The target was the phenylalanine--tRNA ligase beta subunit from Bacteroidota.

Target sequence: MKVSYKWLKDYVDFDLTPQETADALTSTGLEVDSLEEVQSIKGGLQGLFVGKVLTCENHPNSDHLHITTVDLGKGEPQQIVCGAPNVAAGQKVIVADLGCVLYDGEESFTIKKGRLRGVDSFGMICAEDEIGVGTSHDGIIVLPEDAVVGTPAAEYYHLESDWDYRNRYYR

Starting minibinder: MSEAEEEFKQGLRQYGITPEDFKELLENGDEFLKDLLKTYLEDEDNSMSADDFYQEAREILDRLKQ

In silico complex, binder last:
């Protein structure tokens, strides 16, 4: 079994009230934190980079997915499967590279090679709410054209944490 | 968190399914979607990926136009 029974058992055969469901989700870490915590960037945006979508084609086996190639400024472009409605070639985007840790409330998960409808994906193109720079989930982040490919997201967003403030010009 | 849980959560996000969307789909009593999830969880041969679940969940969300 690929998925933990504990995490999902409460959803499969239950008549929980909304309150009981929220309590169960809180105990498993599936619940989204408050809006104030969305502005707190857990993980410091490590493993996230500015990329450019070089190609974007419809997935042959899904009306909701696109197969992209994305330049991260690190050699060969990476193939990334993306289900966002606004993805298109030419966009500057934020990419979670393999090994990037993203946070979902109190829990985290590591971006790994995926396979979606039979097509391999080597990273994830991110929305604002997925990396904590905003609350939008309408689509992926699209950056201005002057964003520099390969820029670490922590540098691009100029994190407002005390640590970023101290490191800016003192070393 | 198990590797299987991480993979499932990543797939949800790559299909544009937020944790809030997932919670709402299951709380609103969509029995077909719940049956897909149960079938996936009970697949001891690992012959089914979560792709069918993700696709169906995405299609339901698109019809609801959240």
């Amino acid at each position: 079994m690929k998925v933990s029974y504990k995490w999902l058992k409460d959803y499969v055969d239950f008549d929980l009230t909304p309150q009981e469901t929220a309590d169960a989700l809180t105990s498993t870490g599936l619940e989204v934190d408050s809006l104030e915590e969305v502005q707190s960037i857990k993980g410091g945006l490590q493993g996230l980079f500015v990329g450019k979508v070089l190609t974007c084609e419809n997935h042959p086996n899904s009306d909701h997915l696109h197969i992209t190639t994305v330049d991260l400024g690190k050699g060969e472009p990476q193939q990334i499967v993306c289900g966002a409605p606004n993805v298109a070639a030419g966009q500057k985007v934020i990419v979670a590279d393999l090994g990037c840790v993203l946070y979902d409330g109190e829990e985290s998960f590591t971006i790994k090679k995926g396979r979606l409808r039979g097509v391999d994906s080597f990273g994830m193109i991110c929305a604002e709410d997925e990396i904590g720079v905003g609350t939008s989930h309408d689509g992926i982040i699209v950056l201005p054209e002057d964003a520099v490919v390969g820029t670490p997201a922590a540098e691009y967003y100029h994190l407002e944490s005390d640590w970023d403030y101290r490191n800016r010009y003192y070393r | 968190m198990s590797e299987a849980e991480e993979e499932f959560k990543q797939g949800l996000r790559q299909y544009g399914i937020t944790p809030e969307d997932f919670k709402e789909l299951l709380e609103n009593g969509d029995e077909f979607l719940k049956d897909l999830l149960k079938t996936y969880l009970e697949d001891e041969d690992n012959s089914m990926s979560a792709d069918d679940f993700y696709q169906e969940a995405r299609e339901i969300l698109d019809r609801l136009k959240q």

Nothing was measured in the laboratory: all structures and effects on binding came from a model's predictions.

## Mutant 1: position 22

Arginine went in place of Phe22, which lay in the binder's second helix against the target's Leu8 and Tyr11. The substitution was predicted to render the binder less potent, and the starting design remained the running best. The mutant could not be placed reliably on the target. A charged side chain probably suited this hydrophobic patch poorly.

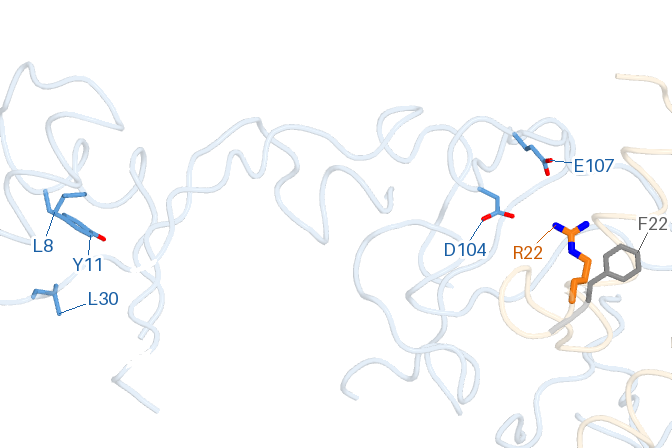
Arginine in place of Phe22 near the target's Leu8 and Tyr11, with the old side chain gray, the new one orange and target residues blue. Only one of the repeated predictions is pictured each time, with dashes for its possible hydrogen bonds; the text goes by what most predictions agree on, which may be fewer bonds.

## Mutant 2: positions 6, 22 and 38

The binder received glutamine in place of Glu6, tryptophan in place of Phe22 and proline in place of Lys38. Glu6 had touched the target's Phe109 and Thr110 backbone and formed a salt bridge with Lys112; Lys38 had no stable partner. Relative to the running best, the combination seemed to strongly disfavor complex formation in the model. No dependable pose emerged. The lost charge, the larger ring or a proline disrupting helix 3 could each have contributed.

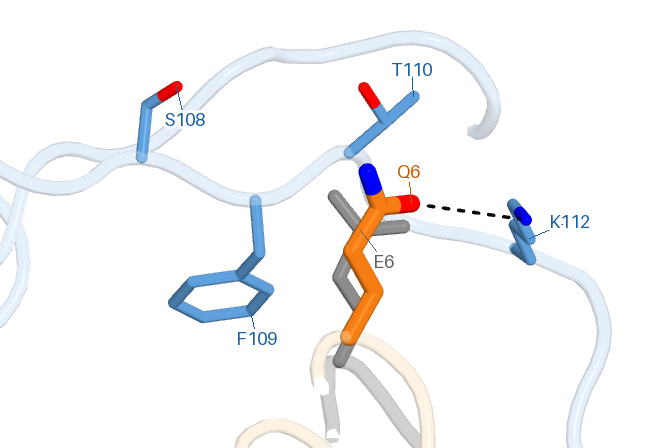
Glutamine in place of Glu6, near the target's Phe109, Thr110 and Lys112.

## Mutant 3: position 26

Methionine went in place of Leu26, a helix 2 residue resting on the target's Tyr11. In the prediction, this mutant looked like neither a better nor a worse binder than the running best, and it was set aside. Methionine found no lasting contact, the binder shifted, and its Glu5, Phe8 and Lys9 left the target's Trp7. These peripheral contacts appeared dispensable.

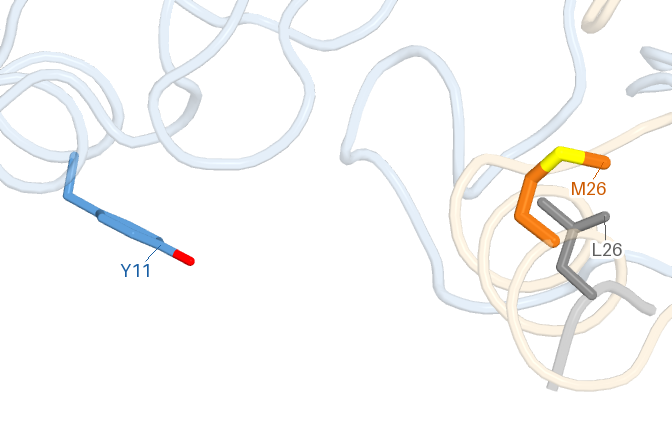
Methionine in place of Leu26, with the target's Tyr11.

## Mutant 4: position 52

The binder's Asp52, in helix 4, formed a salt bridge with the target's Arg117. For glycine in place of Asp52, the model expected binding to fall sharply. The resulting pose was uncertain. Glycine removes the charge and tends to loosen helices, and either effect might have mattered.

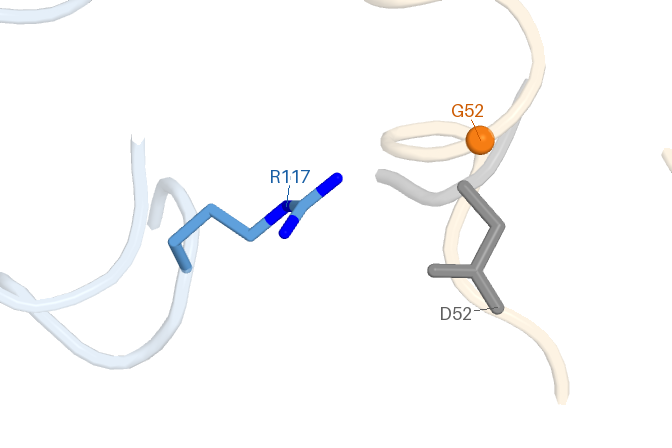
Glycine in place of Asp52, with the target's Arg117.

## Mutant 5: position 41

Aspartate went in place of Leu41, which reached from binder helix 3 to the target's Val3, Tyr5 and Leu8. This rendered the binder much less potent by prediction, with no convincing placement on the target. A carboxylate is costly to shield from water among nonpolar groups, and it may also have unsettled the binder's fold.

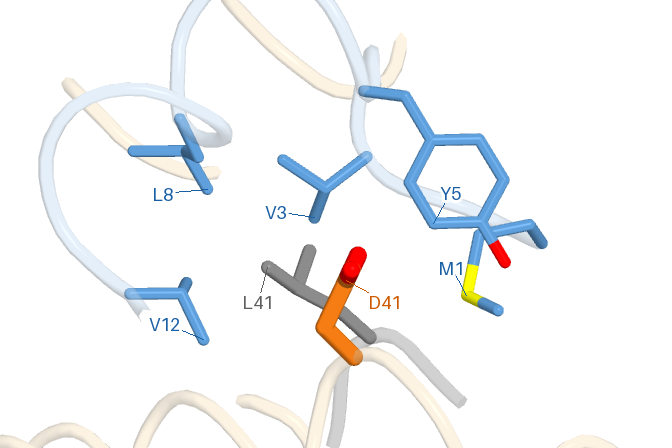
Aspartate in place of Leu41, overlaid on the earlier pose, near the target's Val3, Tyr5 and Leu8.

## Mutant 6: position 5

Isoleucine went in place of Glu5, which leaned on the target's Trp7 from the binder's first helix. Relative to the running best, it seemed to disfavor the modelled complex, whose arrangement became doubtful. The contacts did not explain this, since mutant 3 had lost the Trp7 contact without penalty.

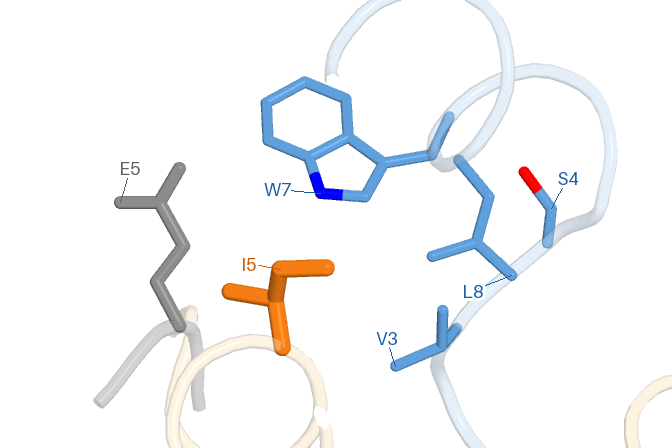
Isoleucine in place of Glu5, near the target's Val3, Trp7 and Leu8.

## Mutant 7: position 16

Histidine went in place of Gly16, in the loop after binder helix 1, where glycine had made no consistent contact. The mutant looked like a far better binder in the prediction and became the running best.

His16 nestled against the target's Ala84, Pro85, His137 and Gly139, hydrogen bonding to both the backbone and the side chain of His137. The binder shifted and again gave up Trp7. A ring able both to fill space and to form hydrogen bonds probably suited this previously unused site between target loops.

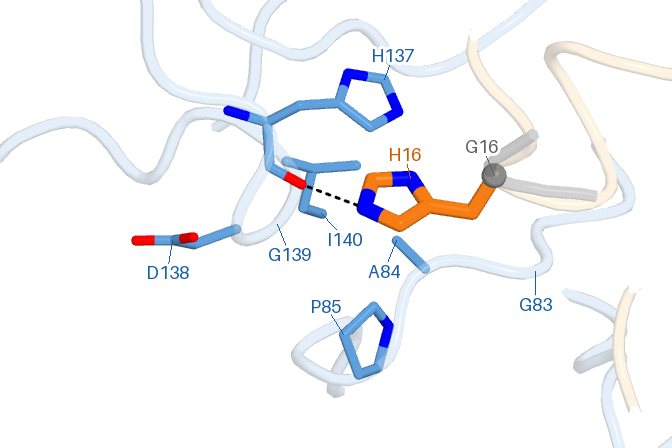
Histidine in place of Gly16, among the target's Ala84, Pro85, His137 and Gly139.

## Mutant 8: positions 14, 19 and 58

This mutant carried leucine in place of Gln14, alanine in place of Pro19 and methionine in place of Arg58. Gln14, in helix 1, had hydrogen bonded to the target's Ser121 and the backbones of Val81, Gly83 and Gly123, while touching Leu116 and Met124. Pro19 had touched the target's Asp104, and Arg58 its His64. The model expected binding to fall steeply.

Leu14 kept the nonpolar contacts and the backbone bond to Gly83, but lost the other hydrogen bonds. Ala19 had no partner, Met58 still met His64, and the target's Phe109 traded the binder's Glu6, Lys9 and Gln10 for Arg13. Unsatisfied polar groups around Leu14 were a plausible cause, though no substitution was tested alone.

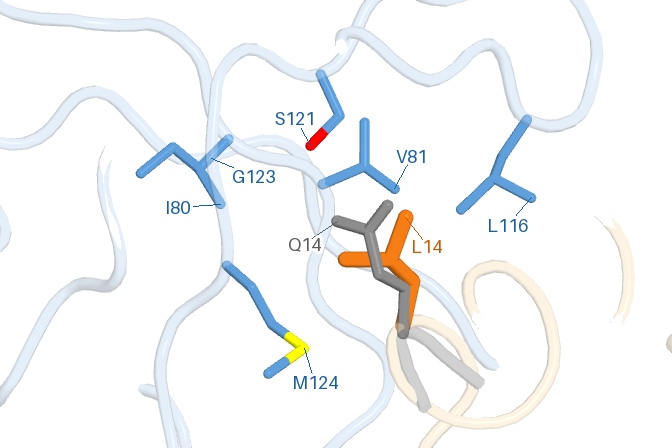
Leucine in place of Gln14, near the target's Val81, Leu116, Ser121, Gly123 and Met124.

## Mutant 9: positions 13, 14 and 18

The binder took lysine in place of Arg13, histidine in place of Gln14 and serine in place of Thr18. Arg13 had touched the target's Met124 and formed a salt bridge with Glu130, Gln14 had made the bonds just described, and Thr18 had adjoined His137. Together, the substitutions were predicted to render the binder more potent, and all joined the running best.

In a shifted pose, Lys13 kept its predecessor's partners and added the target's Leu102 and Phe109. His14 lost Ser121 and Gly123 but, unlike leucine, retained the hydrogen bond to Val81. Ser18 stayed beside His137, while the binder's His16 exchanged its bond to that side chain for more backbone bonding. A closer overall fit may have helped, but credit could not be divided.

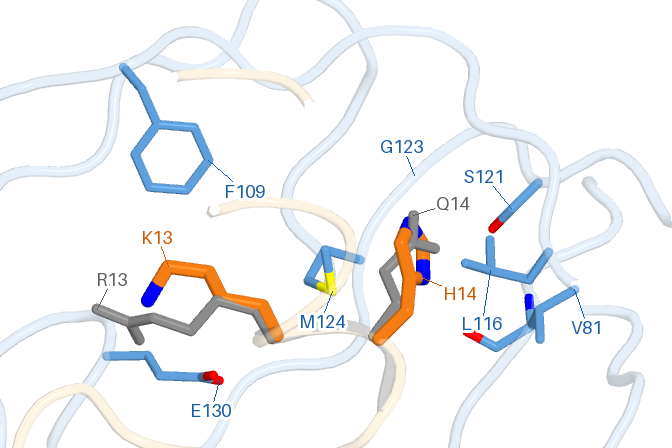
Histidine in place of Gln14 and lysine in place of Arg13, with the old binder overlaid on the new pose, near the target's Val81, Phe109, Met124 and Glu130.

## Mutant 10: positions 9, 42 and 52

Next came valine in place of Lys9, valine in place of Glu42 and tyrosine in place of Asp52. Lys9 and Asp52 had formed salt bridges with the target's Glu107 and Arg117, respectively, while Glu42 only grazed Tyr5. Relative to the running best, the set seemed to heavily disfavor the computed complex, leaving no trustworthy pose. Removing those charge pairs was a likely contributor, consistent with mutant 4.

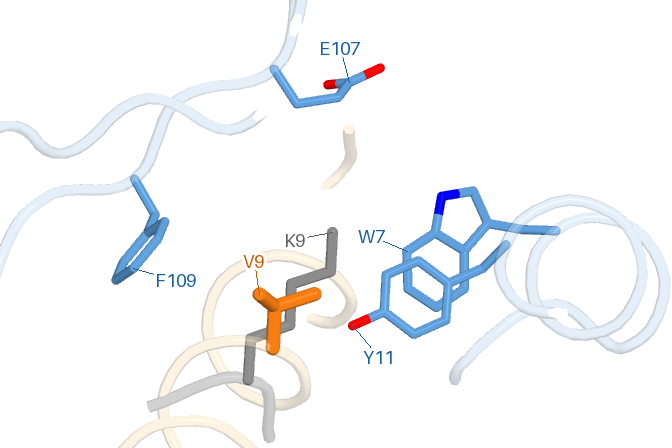
Valine in place of Lys9, near the target's Trp7, Glu107 and Phe109.

## Mutant 11: position 51

Tyrosine went in place of Asp51, which sat in binder helix 4 against the target's Arg117 and hydrogen bonded to its backbone. By prediction, this looked like a much worse binder than the running best, and its position was unresolved. A bulky ring probably could not reproduce the short carboxylate's close approach to that loop.

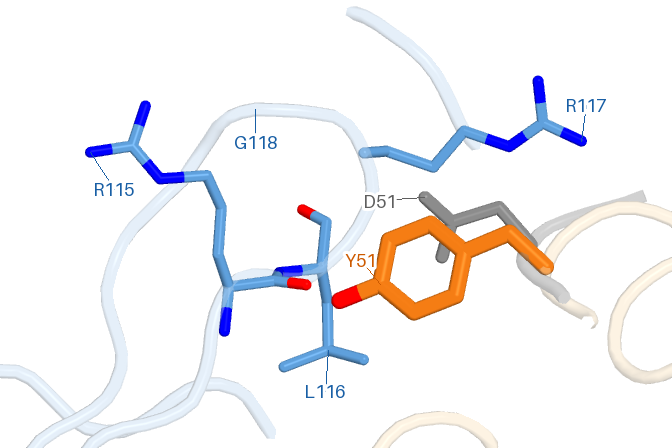
Tyrosine in place of Asp51, overlaid on the earlier pose, near the target's Leu116 and Arg117.

## Mutant 12: position 55

Gln55, in binder helix 4, hydrogen bonded to the target's Ser62 and touched His64. For glutamate in place of Gln55, the model expected binding to rise, and this became the running best. Glu55 kept the Ser62 bond and now lay against Ser62 and Arg117, although the binder's Asp51 lost a backbone bond to Arg117. Added negative charge near that arginine probably helped, even though no new salt bridge appeared.

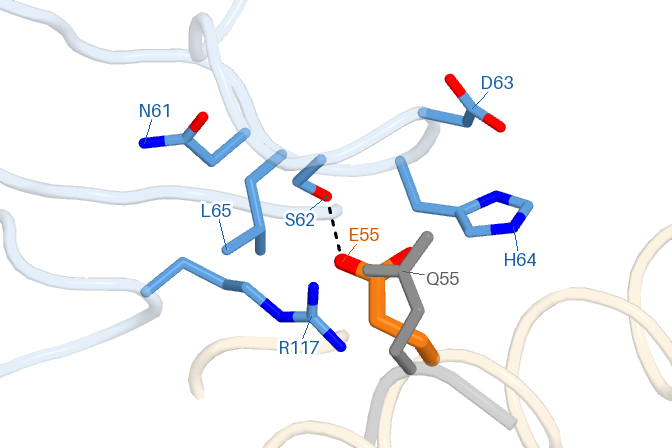
Glutamate in place of Gln55, near the target's Ser62, His64 and Arg117.

## Mutant 13: position 41

Methionine went in place of Leu41, which by now only brushed the target's Val3. It rendered the binder neither more nor less potent in the model and was not kept. Met41 had no persistent target contact. Taken with mutant 5, this suggested that the position needed nonpolar character more than any particular partner.

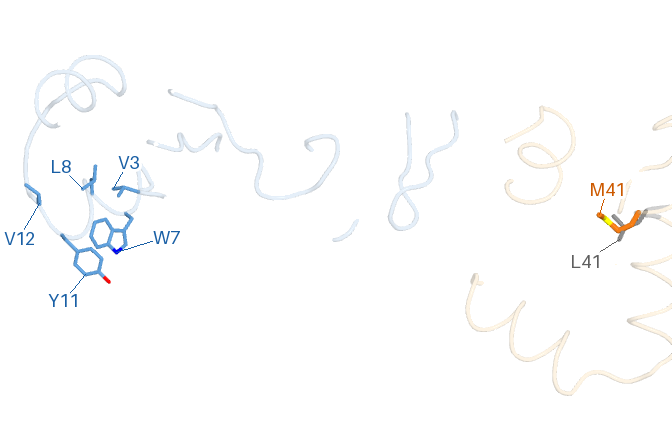
Methionine in place of Leu41, near the target's Val3, Leu8 and Tyr11.

## Mutant 14: position 58

Histidine went in place of Arg58, which lay along the target's His64 from binder helix 4. Relative to the running best, it was predicted to strongly disfavor complex formation. His58 touched and hydrogen bonded to His64, and the binder's Tyr15 also reached that ring, but the binder's Asp62 lost its bond there. The new contacts may have come at the expense of a better arrangement, though this hardly explained so large a loss.

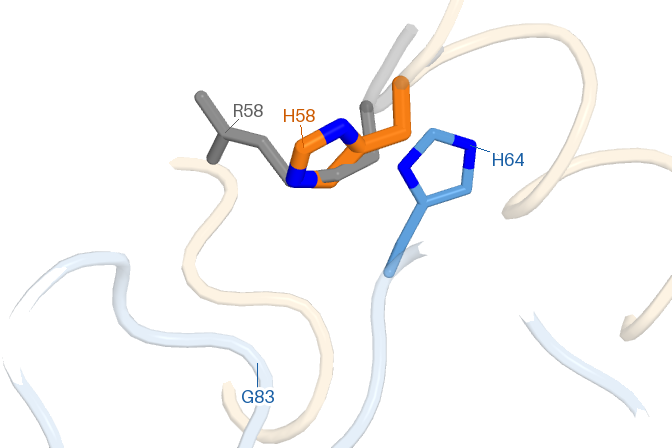
Histidine in place of Arg58, with the target's His64 and Gly83.

## Mutant 15: positions 4, 15 and 37

This mutant had glycine in place of Ala4, leucine in place of Tyr15 and proline in place of Leu37. Tyr15 had rested on the target's Leu65 and Leu116, Ala4 had skimmed Lys2, and Leu37 had no regular target partner. It looked like a far worse binder in the prediction and lacked a credible pose. Leucine may have underfilled the tyrosine's site, but glycine and proline could equally have destabilized helices 1 and 3.

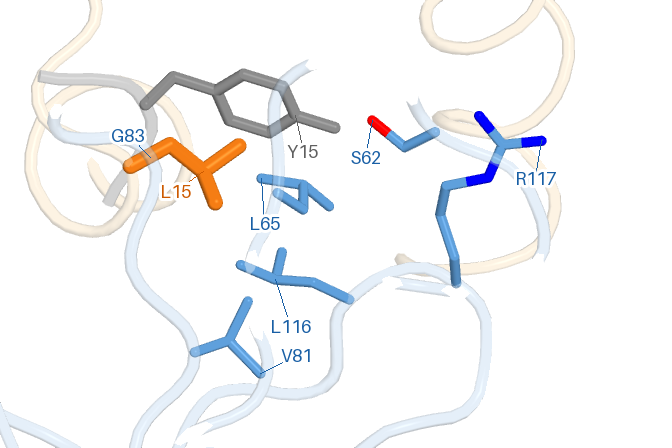
Leucine in place of Tyr15, near the target's Leu65, Leu116 and Arg117.

## Mutant 16: position 65

Lys65, near the binder's C-terminus, made only glancing contact with the target's His137 and Asp138. For leucine in place of Lys65, the model expected binding to hold, and the running best stayed unchanged. Leu65 did not engage the target. Elsewhere, the binder's Tyr54 met Leu116, and its Glu55 bonded to the backbone of the target's Asp63 while nearing that residue's negative charge. Position 65 was probably too marginal to matter.

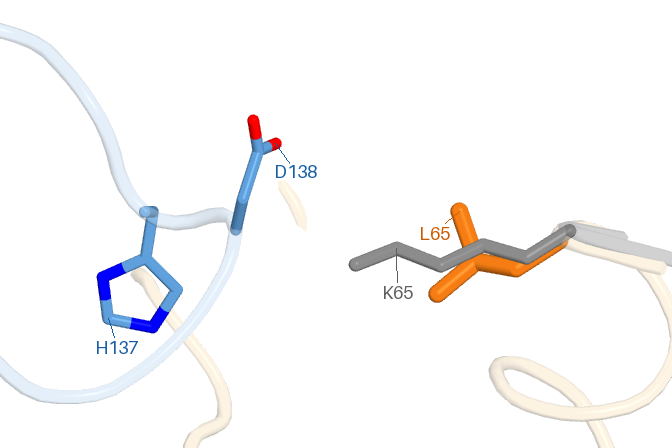
Leucine in place of Lys65, with the target's His137 and Asp138.

## Mutant 17: positions 9, 16 and 51

The binder received asparagine in place of Lys9, isoleucine in place of His16 and glutamine in place of Asp51. Lys9 had paired with the target's Glu107, His16 had bonded to the backbones of His137 and Gly139, and Asp51 had held Arg117. The combination was predicted to render the binder far less potent, with no well-defined pose. Isoleucine's side chain cannot hydrogen bond and the other substitutions removed charges, so any of them might have been responsible.

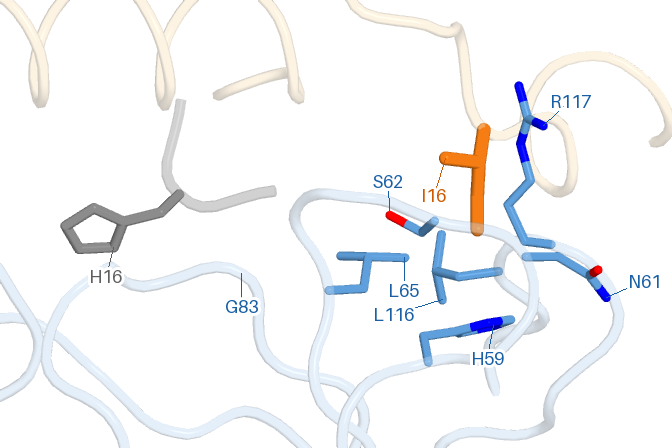
Isoleucine in place of His16, overlaid on the earlier pose, with the target's Ser62, Leu65, Gly83 and Leu116.

## Mutant 18: position 58

Proline went in place of Arg58, the binder residue alongside the target's His64. Relative to the running best, it seemed to disfavor the predicted complex and was dropped. Pro58 still touched His64 and the binder's Tyr15 joined it, but its Glu59 and Asp62 lost their hydrogen bonds there. The binder's Glu55 also approached the target's Asp63, as in mutant 16. Proline may have distorted helix 4, and the Asp62 bond lost with both proline and histidine suggested that arginine supported the arrangement around His64.

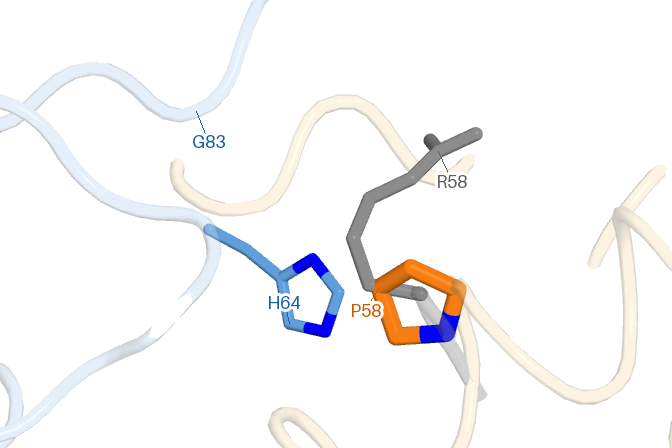
Proline in place of Arg58, with the target's His64 and Gly83.

## The resulting design and its lessons

The best design overall was mutant 12, carrying Lys13, His14, His16, Ser18 and Glu55. It was predicted to bind far better than the starting design, with a confidently modelled interface.

Final sequence: MSEAEEEFKQGLKHYHISPEDFKELLENGDEFLKDLLKTYLEDEDNSMSADDFYEEAREILDRLKQ

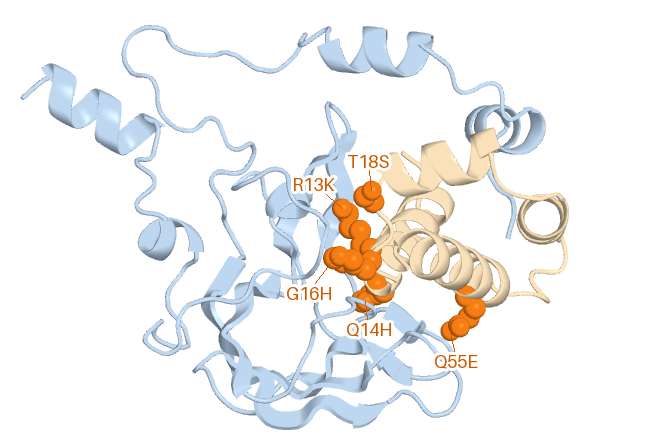
The whole final complex, with the target pale blue, the binder pale orange and side chains that differ from the start as orange spheres.

The predictions favored an interface centered on the end of binder helix 1 and the following loop. The clearest gain came from histidine at 16, fitted among the target's Ala84, Pro85, His137 and Gly139. Beside it, the favored design had lysine at 13 for the target's Glu130 and its nonpolar neighbors, a hydrogen bond donor at 14 for the Val81 backbone, and tyrosine at 15 against Leu65 and Leu116, although these were never varied alone. Earlier in that helix, Glu6 and Lys9 complemented the target's Lys112 and Glu107.

On helix 4, the predictions favored acidic side chains at 51, 52 and 55 around the target's Arg117, and arginine at 58, with Glu59 and Asp62 hydrogen bonding to the target's His64. Binder positions 26 and 65 tolerated the substitutions tried, as did position 41 when it stayed nonpolar. The predictions argued against charge at hydrophobic positions 22 and 41, isoleucine at 5, loss of the carboxylates facing Arg117, and glycine or proline introduced into helices.